# A nanobody against a YtkA-like domain protein

Target, a YtkA-like domain-containing protein from Roseobacteraceae: MILAAIVSLASSVSADACSGYGEPVVSELQGAPDAYVIVNDVPLSQPFSLRFTVCGEVPVTGIQVDAMMPAHQHGMNYDPSVTDLGLGVFDVHGMLFHMPGIWEVRFDITVGDLTFPYIHRITLR

Starting binder, a 114-residue nanobody: QVQLQESGGGLVQAGGSLRLSCAASGSISSFIFMGWYRQAPGKQREFVAISFGGSSSEAGSVKGRFTISRDNAKNTVYLQMNSLEPEDTAVYYCNVWTPDDNYWGQGTQVTVSA

The site on the target comprised strand residues V37, I38, S49–R51, T53, L85, G86, V89 and D91, loop residues S19–E23, N40, E57 and L87, and helical A17 and C18. It mixed nonpolar surface with hydrogen-bonding and charged groups.

All structures and binding effects here were computed, not measured. Numbering is sequential along each chain rather than by an antibody scheme. Mutations are always in the binder, and each variant was made from, and compared with, the best design so far.

## 1. F31L

Binder F31, in CDR1, had no steady contact with the target. The sequence containing F31L was predicted to bind about as tightly as before. Leucine found no lasting partner either, so the aromatic ring appeared dispensable in this setting. The starting design was kept.

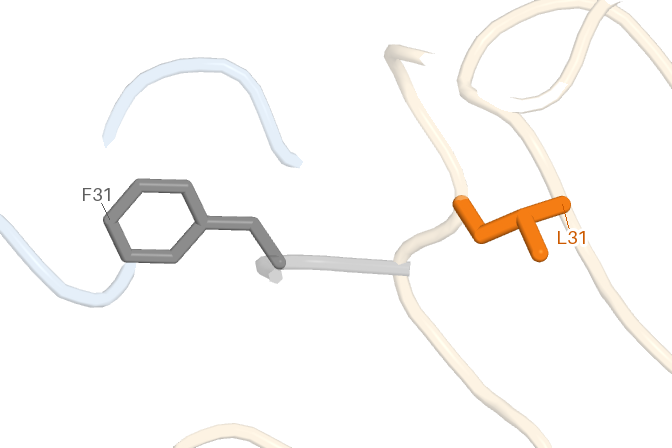
F31L, with the old binder laid onto the new pose: old side chain gray, new one orange, and no target residue (blue in these close-ups) near enough to draw. In every panel, a dashed line is a polar contact in that particular model; the discussion ignores those that don't recur across predictions.

## 2. F31Y + I50P

Binder F31 was free of steady contacts, while I50, in CDR2, rested against target L85. Introducing F31Y + I50P sharply lowered the predicted affinity, and the pair was discarded. No reliable complex emerged. Proline lacks a backbone NH and may have distorted the binder's strand, but the two mutations could not be separated.

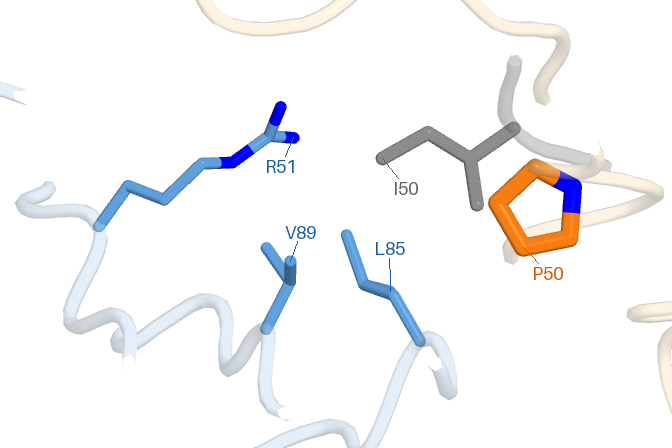
I50P laid onto the earlier pose, with target R51, L85 and V89.

## 3. W97Y

In CDR3, W97 lay against target I38, L50 and R51. Relative to the starting design, W97Y seemed to strongly disfavor complex formation in the model and was dropped. Its placement on the target was uncertain. Tyrosine's smaller ring probably could not replace the broad indole face.

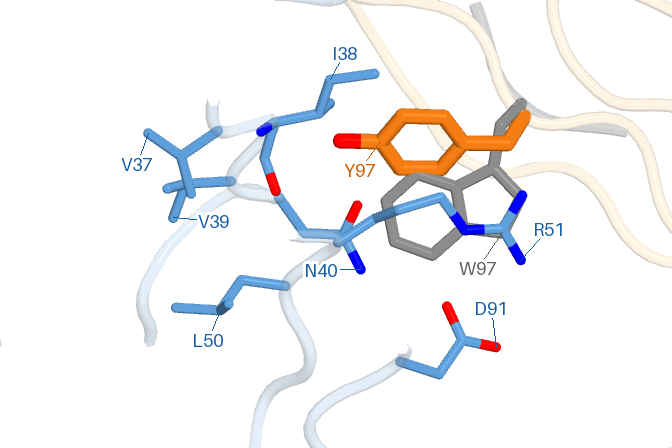
W97Y laid onto the earlier pose, with target residues including I38, N40, L50 and R51.

## 4. D101E + N102P

Further along CDR3, D101 grazed target N40 and N102 hydrogen-bonded to it. With D101E + N102P, the computed affinity fell steeply, and neither mutation was kept. The model gave no dependable binding geometry. Proline would remove the asparagine amide and constrain the loop, although the longer glutamate may also have contributed.

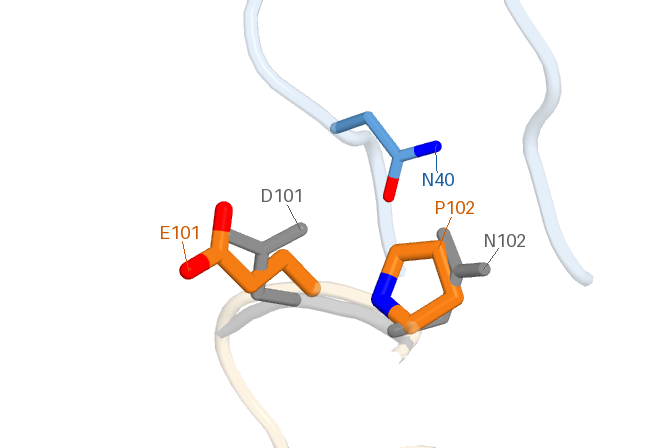
D101E + N102P laid onto the earlier pose, beside target N40.

## 5. P99L

P99, in CDR3, only brushed target G20 and I38. For predicted binding, P99L was beneficial, and this variant became the best design so far. Leucine packed against target Y21 and I38. It plausibly helped by supplying more nonpolar reach, and perhaps by releasing the backbone from proline's ring.

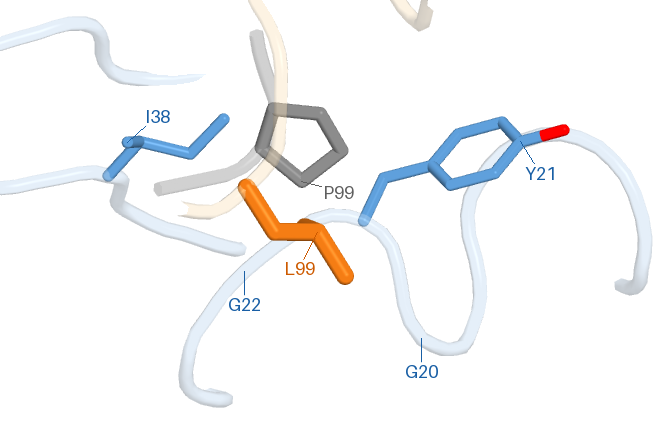
P99L, with target G20, Y21, G22 and I38.

## 6. I50K

Binder I50 still leaned on target L85. The sequence containing I50K was predicted to bind far more loosely and was set aside. It could not be placed with confidence. A charge would probably be poorly accommodated between the nonpolar surfaces here, especially with the target's positive R51 nearby.

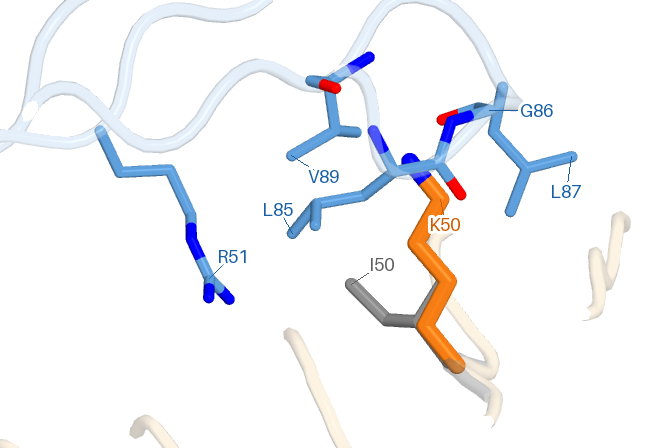
I50K laid onto the earlier pose, with target R51, L85, G86, L87 and V89.

## 7. L99G

The newly installed L99 contacted target Y21 and I38. Introducing L99G greatly lowered the expected affinity, so leucine stayed. No convincing complex was found. Glycine offers no side chain for packing, and its flexibility may have made CDR3 costlier to order.

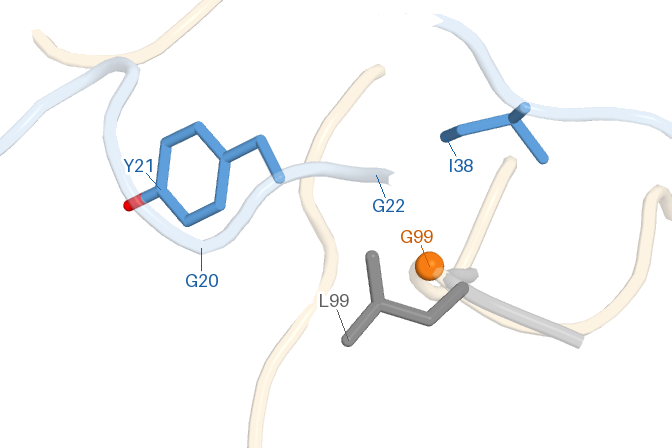
L99G laid onto the earlier pose, with target G20, Y21, G22 and I38.

## 8. F33Q

F33, in CDR1, packed against target I38, R51 and V89. Relative to the best design so far, F33Q seemed to heavily disfavor the modelled complex and was not retained. The binding geometry became uncertain. A flexible, polar glutamine was presumably a poor substitute for a flat ring that could meet both aliphatic side chains and an arginine.

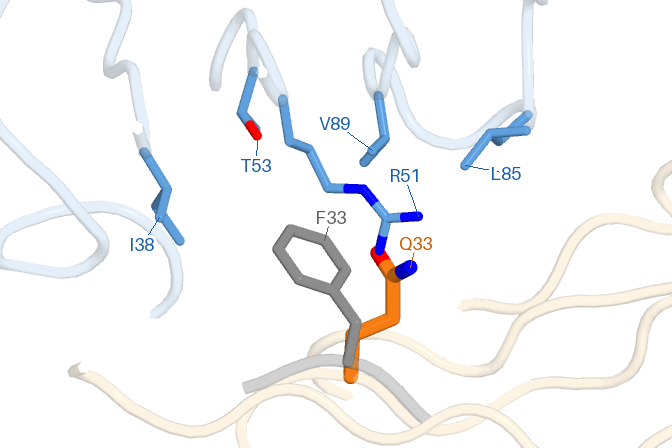
F33Q laid onto the earlier pose, with target I38, R51, T53, L85 and V89.

## 9. I32M + S55R

I32, in CDR1, packed against target Y21, and S55, in CDR2, against target L87. With I32M + S55R, the predicted affinity rose substantially, and both mutations were carried forward.

R55 kept the contact with target L87, whereas M32 only skimmed target Y21. The gains lay next door: binder F31 now packed on target G20 and Y21, and binder F33 also reached Y21, although binder F52 left target T53. CDR1 appeared to have settled more favorably, but this variant alone could not divide the credit.

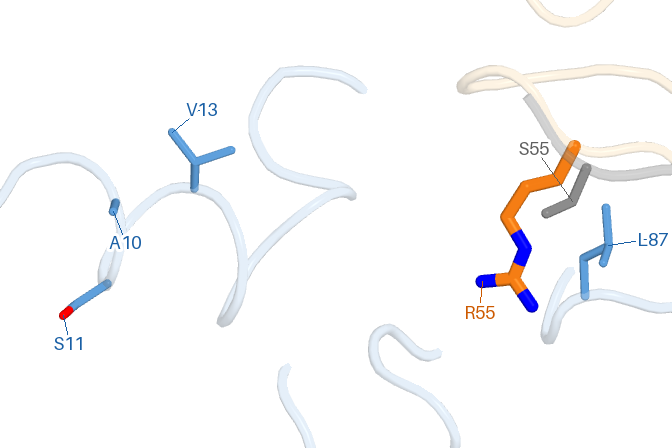
S55R, with target A10, S11, V13 and L87.

## 10. M32I

Binder M32 made only glancing contact with target Y21. For predicted binding, the reversion M32I was harmful, so methionine stayed. Isoleucine regained the packing on target Y21, and binder D100 gained a backbone hydrogen bond to target N40. However, binder F31 lost target G20 and Y21, and binder G53 lost its backbone hydrogen bond to Y21. Unbranched methionine thus seemed valuable for what it allowed other residues to do.

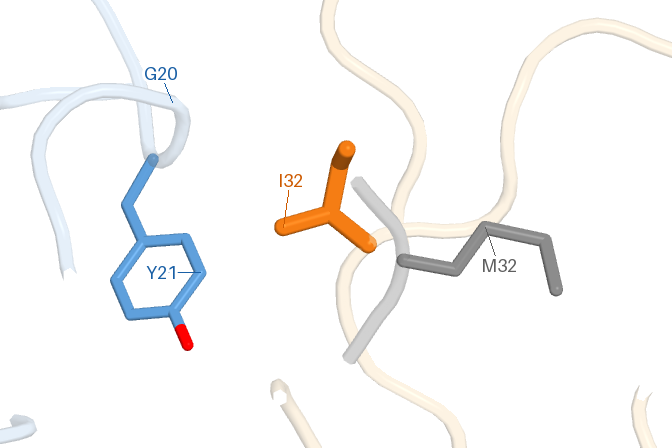
M32I, with target G20 and Y21.

## 11. F31L + N102L

Binder F31 now lay against target G20 and Y21, and N102 bonded to target N40 through backbone and side chain. The sequence containing F31L + N102L was predicted to bind much more loosely and was discarded.

L31 had no steady contact, and L102 merely brushed target N40 and S49. Binder W97 picked up target V39, but binder Y37 lost its hydrogen bond to target R51, and L99 left target I38. Either mutation could have been responsible, since F31 now had contacts to lose, unlike in variant 1.

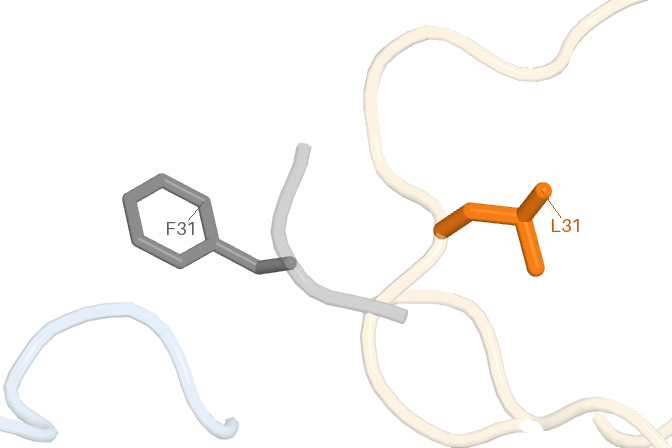
F31L, with the old binder laid onto the new pose and no target residue near enough to draw.

## 12. I50F

Binder I50 packed against target L85 alone. Introducing I50F markedly lowered the computed affinity, and isoleucine was retained. The ring spread across target L85, G86, L87 and V89. Meanwhile, binder M32 pressed onto target Y21, F31 lost target G20 and Y21, and Y37 lost its bond to target R51. The extra bulk probably shifted the binder, buying local contact at the expense of the wider fit.

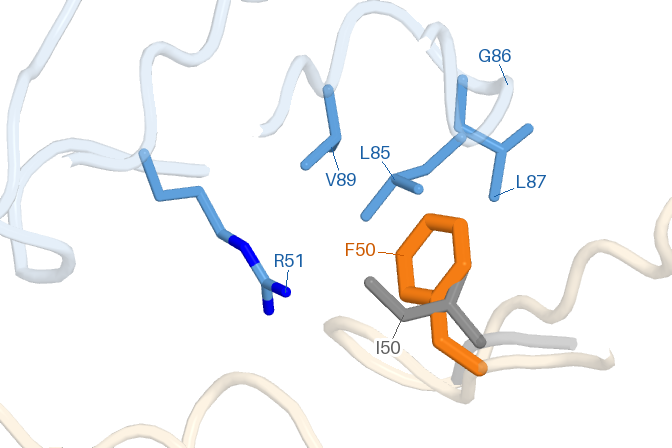
I50F, with target R51, L85, G86, L87 and V89.

## 13. T98Y

T98, in CDR3, lightly touched target I38 and N40. Relative to the best design so far, T98Y seemed to strongly disfavor complex formation in the prediction and was dropped. Tyrosine made no lasting target contact. Binder M32 gained packing on target Y21 and F33 on target T53, while the F31 contacts and the bond from binder G53 to target Y21 disappeared. The large ring may have disturbed the neighboring loops, though the contacts did not show how.

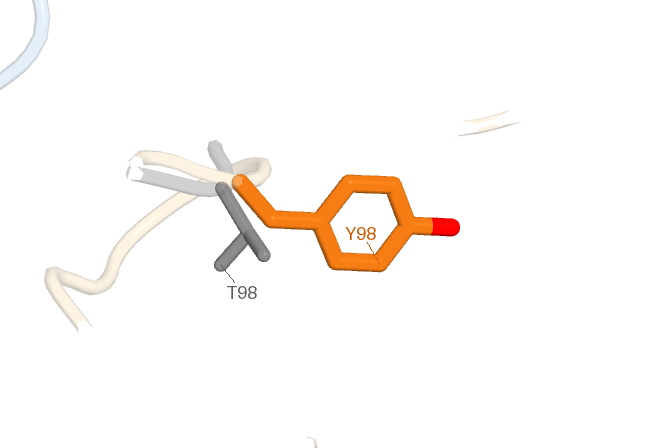
T98Y, with no target residue near enough to draw.

## 14. F31I + R55K

Binder F31 covered target G20 and Y21, and R55 rested on target L87. With F31I + R55K, the predicted affinity fell, and the pair was not adopted. K55 held on to target L87 and added a salt bridge to target E57. I31 made no steady contact, while binder M32 packed on target Y21. Losing the aromatic ring may have outweighed the new ion pair, but neither mutation was tested alone.

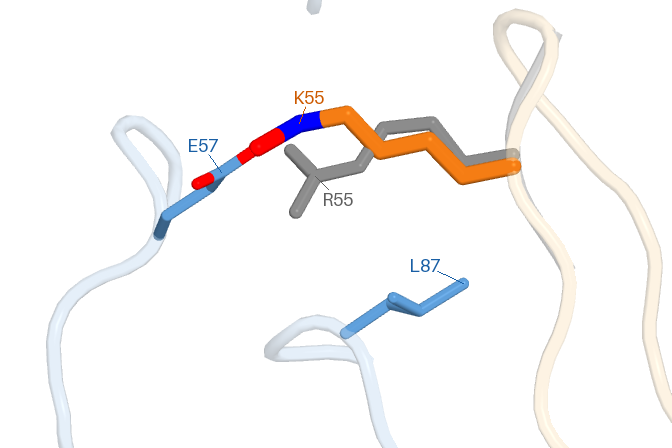
R55K, with target E57 and L87.

## 15. I50Y + T98A

Binder I50 contacted target L85, and T98 grazed target I38 and N40. For modelled binding, I50Y + T98A was very harmful, and both were discarded.

Y50 packed on target L85 and V89 and hydrogen-bonded to the backbone of target G86. Binder W97 and the backbones of A98 and L99 gained bonds to target N40. Yet binder F31 lost its packing, and F52 left target L87. The resemblance to I50F suggested crowding at position 50, without excluding a cost from T98A.

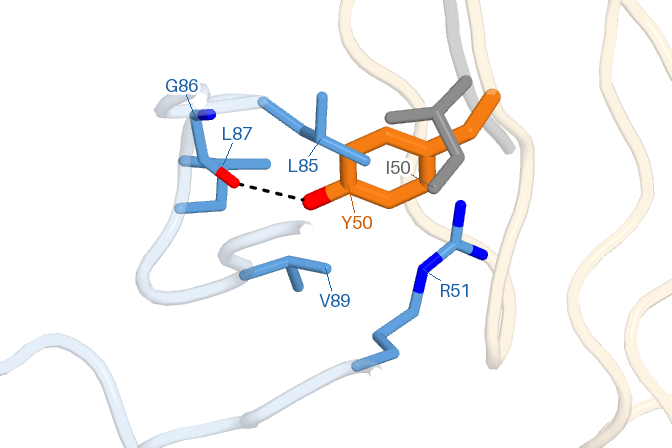
I50Y, with target R51, L85, G86, L87 and V89.

## 16. W97Y

Binder W97 by now spanned target I38, S49, L50 and R51. In this background, the sequence containing W97Y was predicted to bind more loosely, and tryptophan stayed. Tyrosine reached only target I38 and R51. Binder L99 gained a backbone bond to target N40, but N102 lost its bonds there and F33 left target I38. The penalty was milder than in variant 3, yet both results suggested that this surface suited the larger ring.

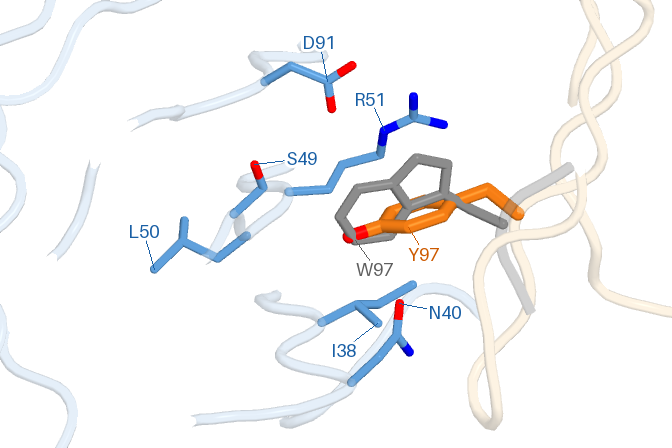
W97Y, with target I38, N40, S49, L50, R51 and D91.

## 17. D101G

Binder D101 was only marginally in contact with target N40. Introducing D101G raised the predicted affinity, giving a new best design so far.

Glycine itself scarcely touched the target, but CDR3 rearranged. Binder W97 and the backbones of T98 and L99 formed hydrogen bonds to target N40. In exchange, L99 gave up packing on target Y21 and I38, and binder N102 lost its backbone bond to N40. Glycine's conformational freedom probably let the loop fit better around that asparagine, although removing a negative charge may also have helped.

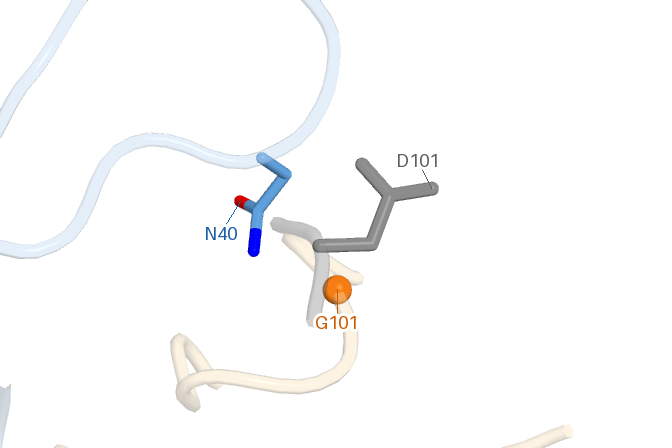
D101G, beside target N40.

## 18. M32I

In the design carrying G101, binder M32 still only skimmed target Y21. Here M32I seemed to strongly disfavor the computed complex, and methionine was again retained. I32 packed on target Y21, binder L99 regained target I38, and N102 recovered its backbone bond to target N40. But binder F31 once more lost target G20 and Y21, and W97 lost its bond to N40. The repetition supported an indirect role for methionine in positioning F31.

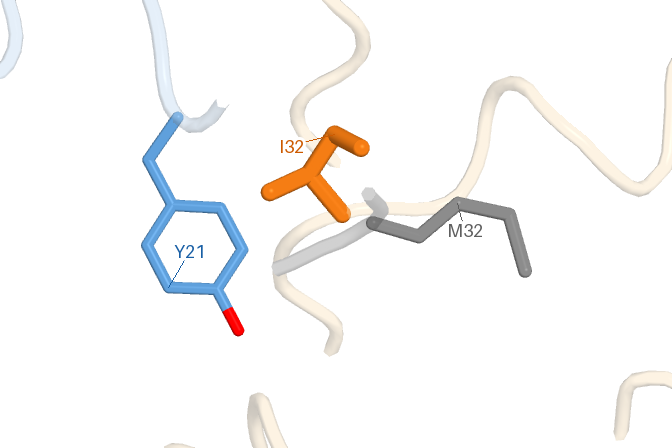
M32I, beside target Y21.

## 19. L99I

Binder L99 now packed on target G22 and bonded to target N40 through its backbone. With L99I, the predicted affinity held about steady, and leucine was kept. Isoleucine preserved both interactions. Taken with the proline and glycine results, this suggested that a sizeable aliphatic side chain mattered more than its exact branching.

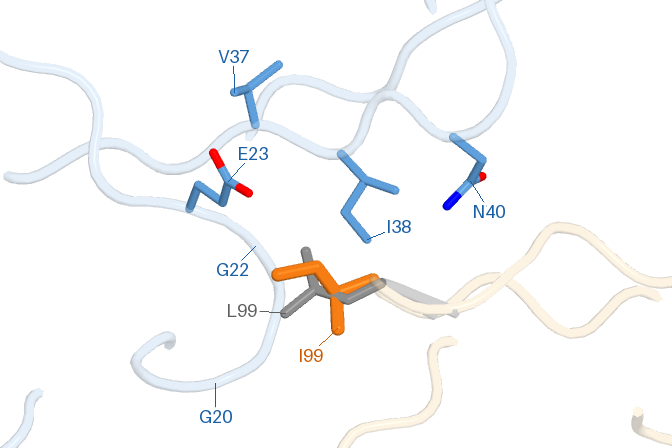
L99I, with target G20, G22, E23, V37, I38 and N40.

## The final design

The best design overall was variant 17, carrying I32M + S55R + P99L + D101G. It was predicted to bind far better than the starting nanobody, with a confidently modelled interface.

Final sequence: QVQLQESGGGLVQAGGSLRLSCAASGSISSFMFMGWYRQAPGKQREFVAISFGGRSSEAGSVKGRFTISRDNAKNTVYLQMNSLEPEDTAVYYCNVWTLDGNYWGQGTQVTVSA

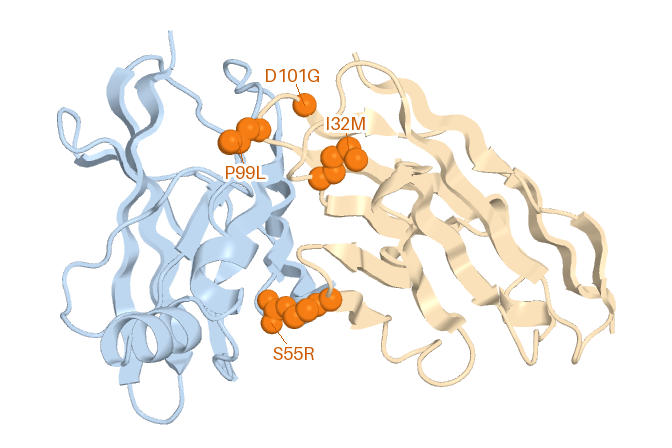
The final complex, with the target pale blue, the binder pale orange and the side chains that differ from the start as orange spheres.

## What this target wants from a binder

The predictions favored an aromatic core. Binder W97 covered target I38 and S49–R51, while F33 joined target Y21, I38, R51 and V89. A smaller ring at 97 or a polar side chain at 33 was costly. Binder F31 covered target G20 and Y21 once methionine occupied position 32, and losing this packing accompanied many of the later setbacks.

Target L85 favored a medium-sized aliphatic residue at binder position 50, with charge and aromatic bulk to be avoided. Around it, binder F47, F52, R55 and S57 engaged target L85–L87, and Y37 hydrogen-bonded to target R51 and D91. These residues belonged to the modelled interface, but their individual worth was not established.

Target N40 appeared best served by hydrogen bonds from binder W97 and the CDR3 backbone. The predictions favored glycine at 101 and leucine or isoleucine at 99, and disfavored tyrosine at 98 and glycine at 99. Throughout, extra contacts at a mutated position were no guarantee of better predicted binding: the favored side chains were those that let the rest of the interface fit.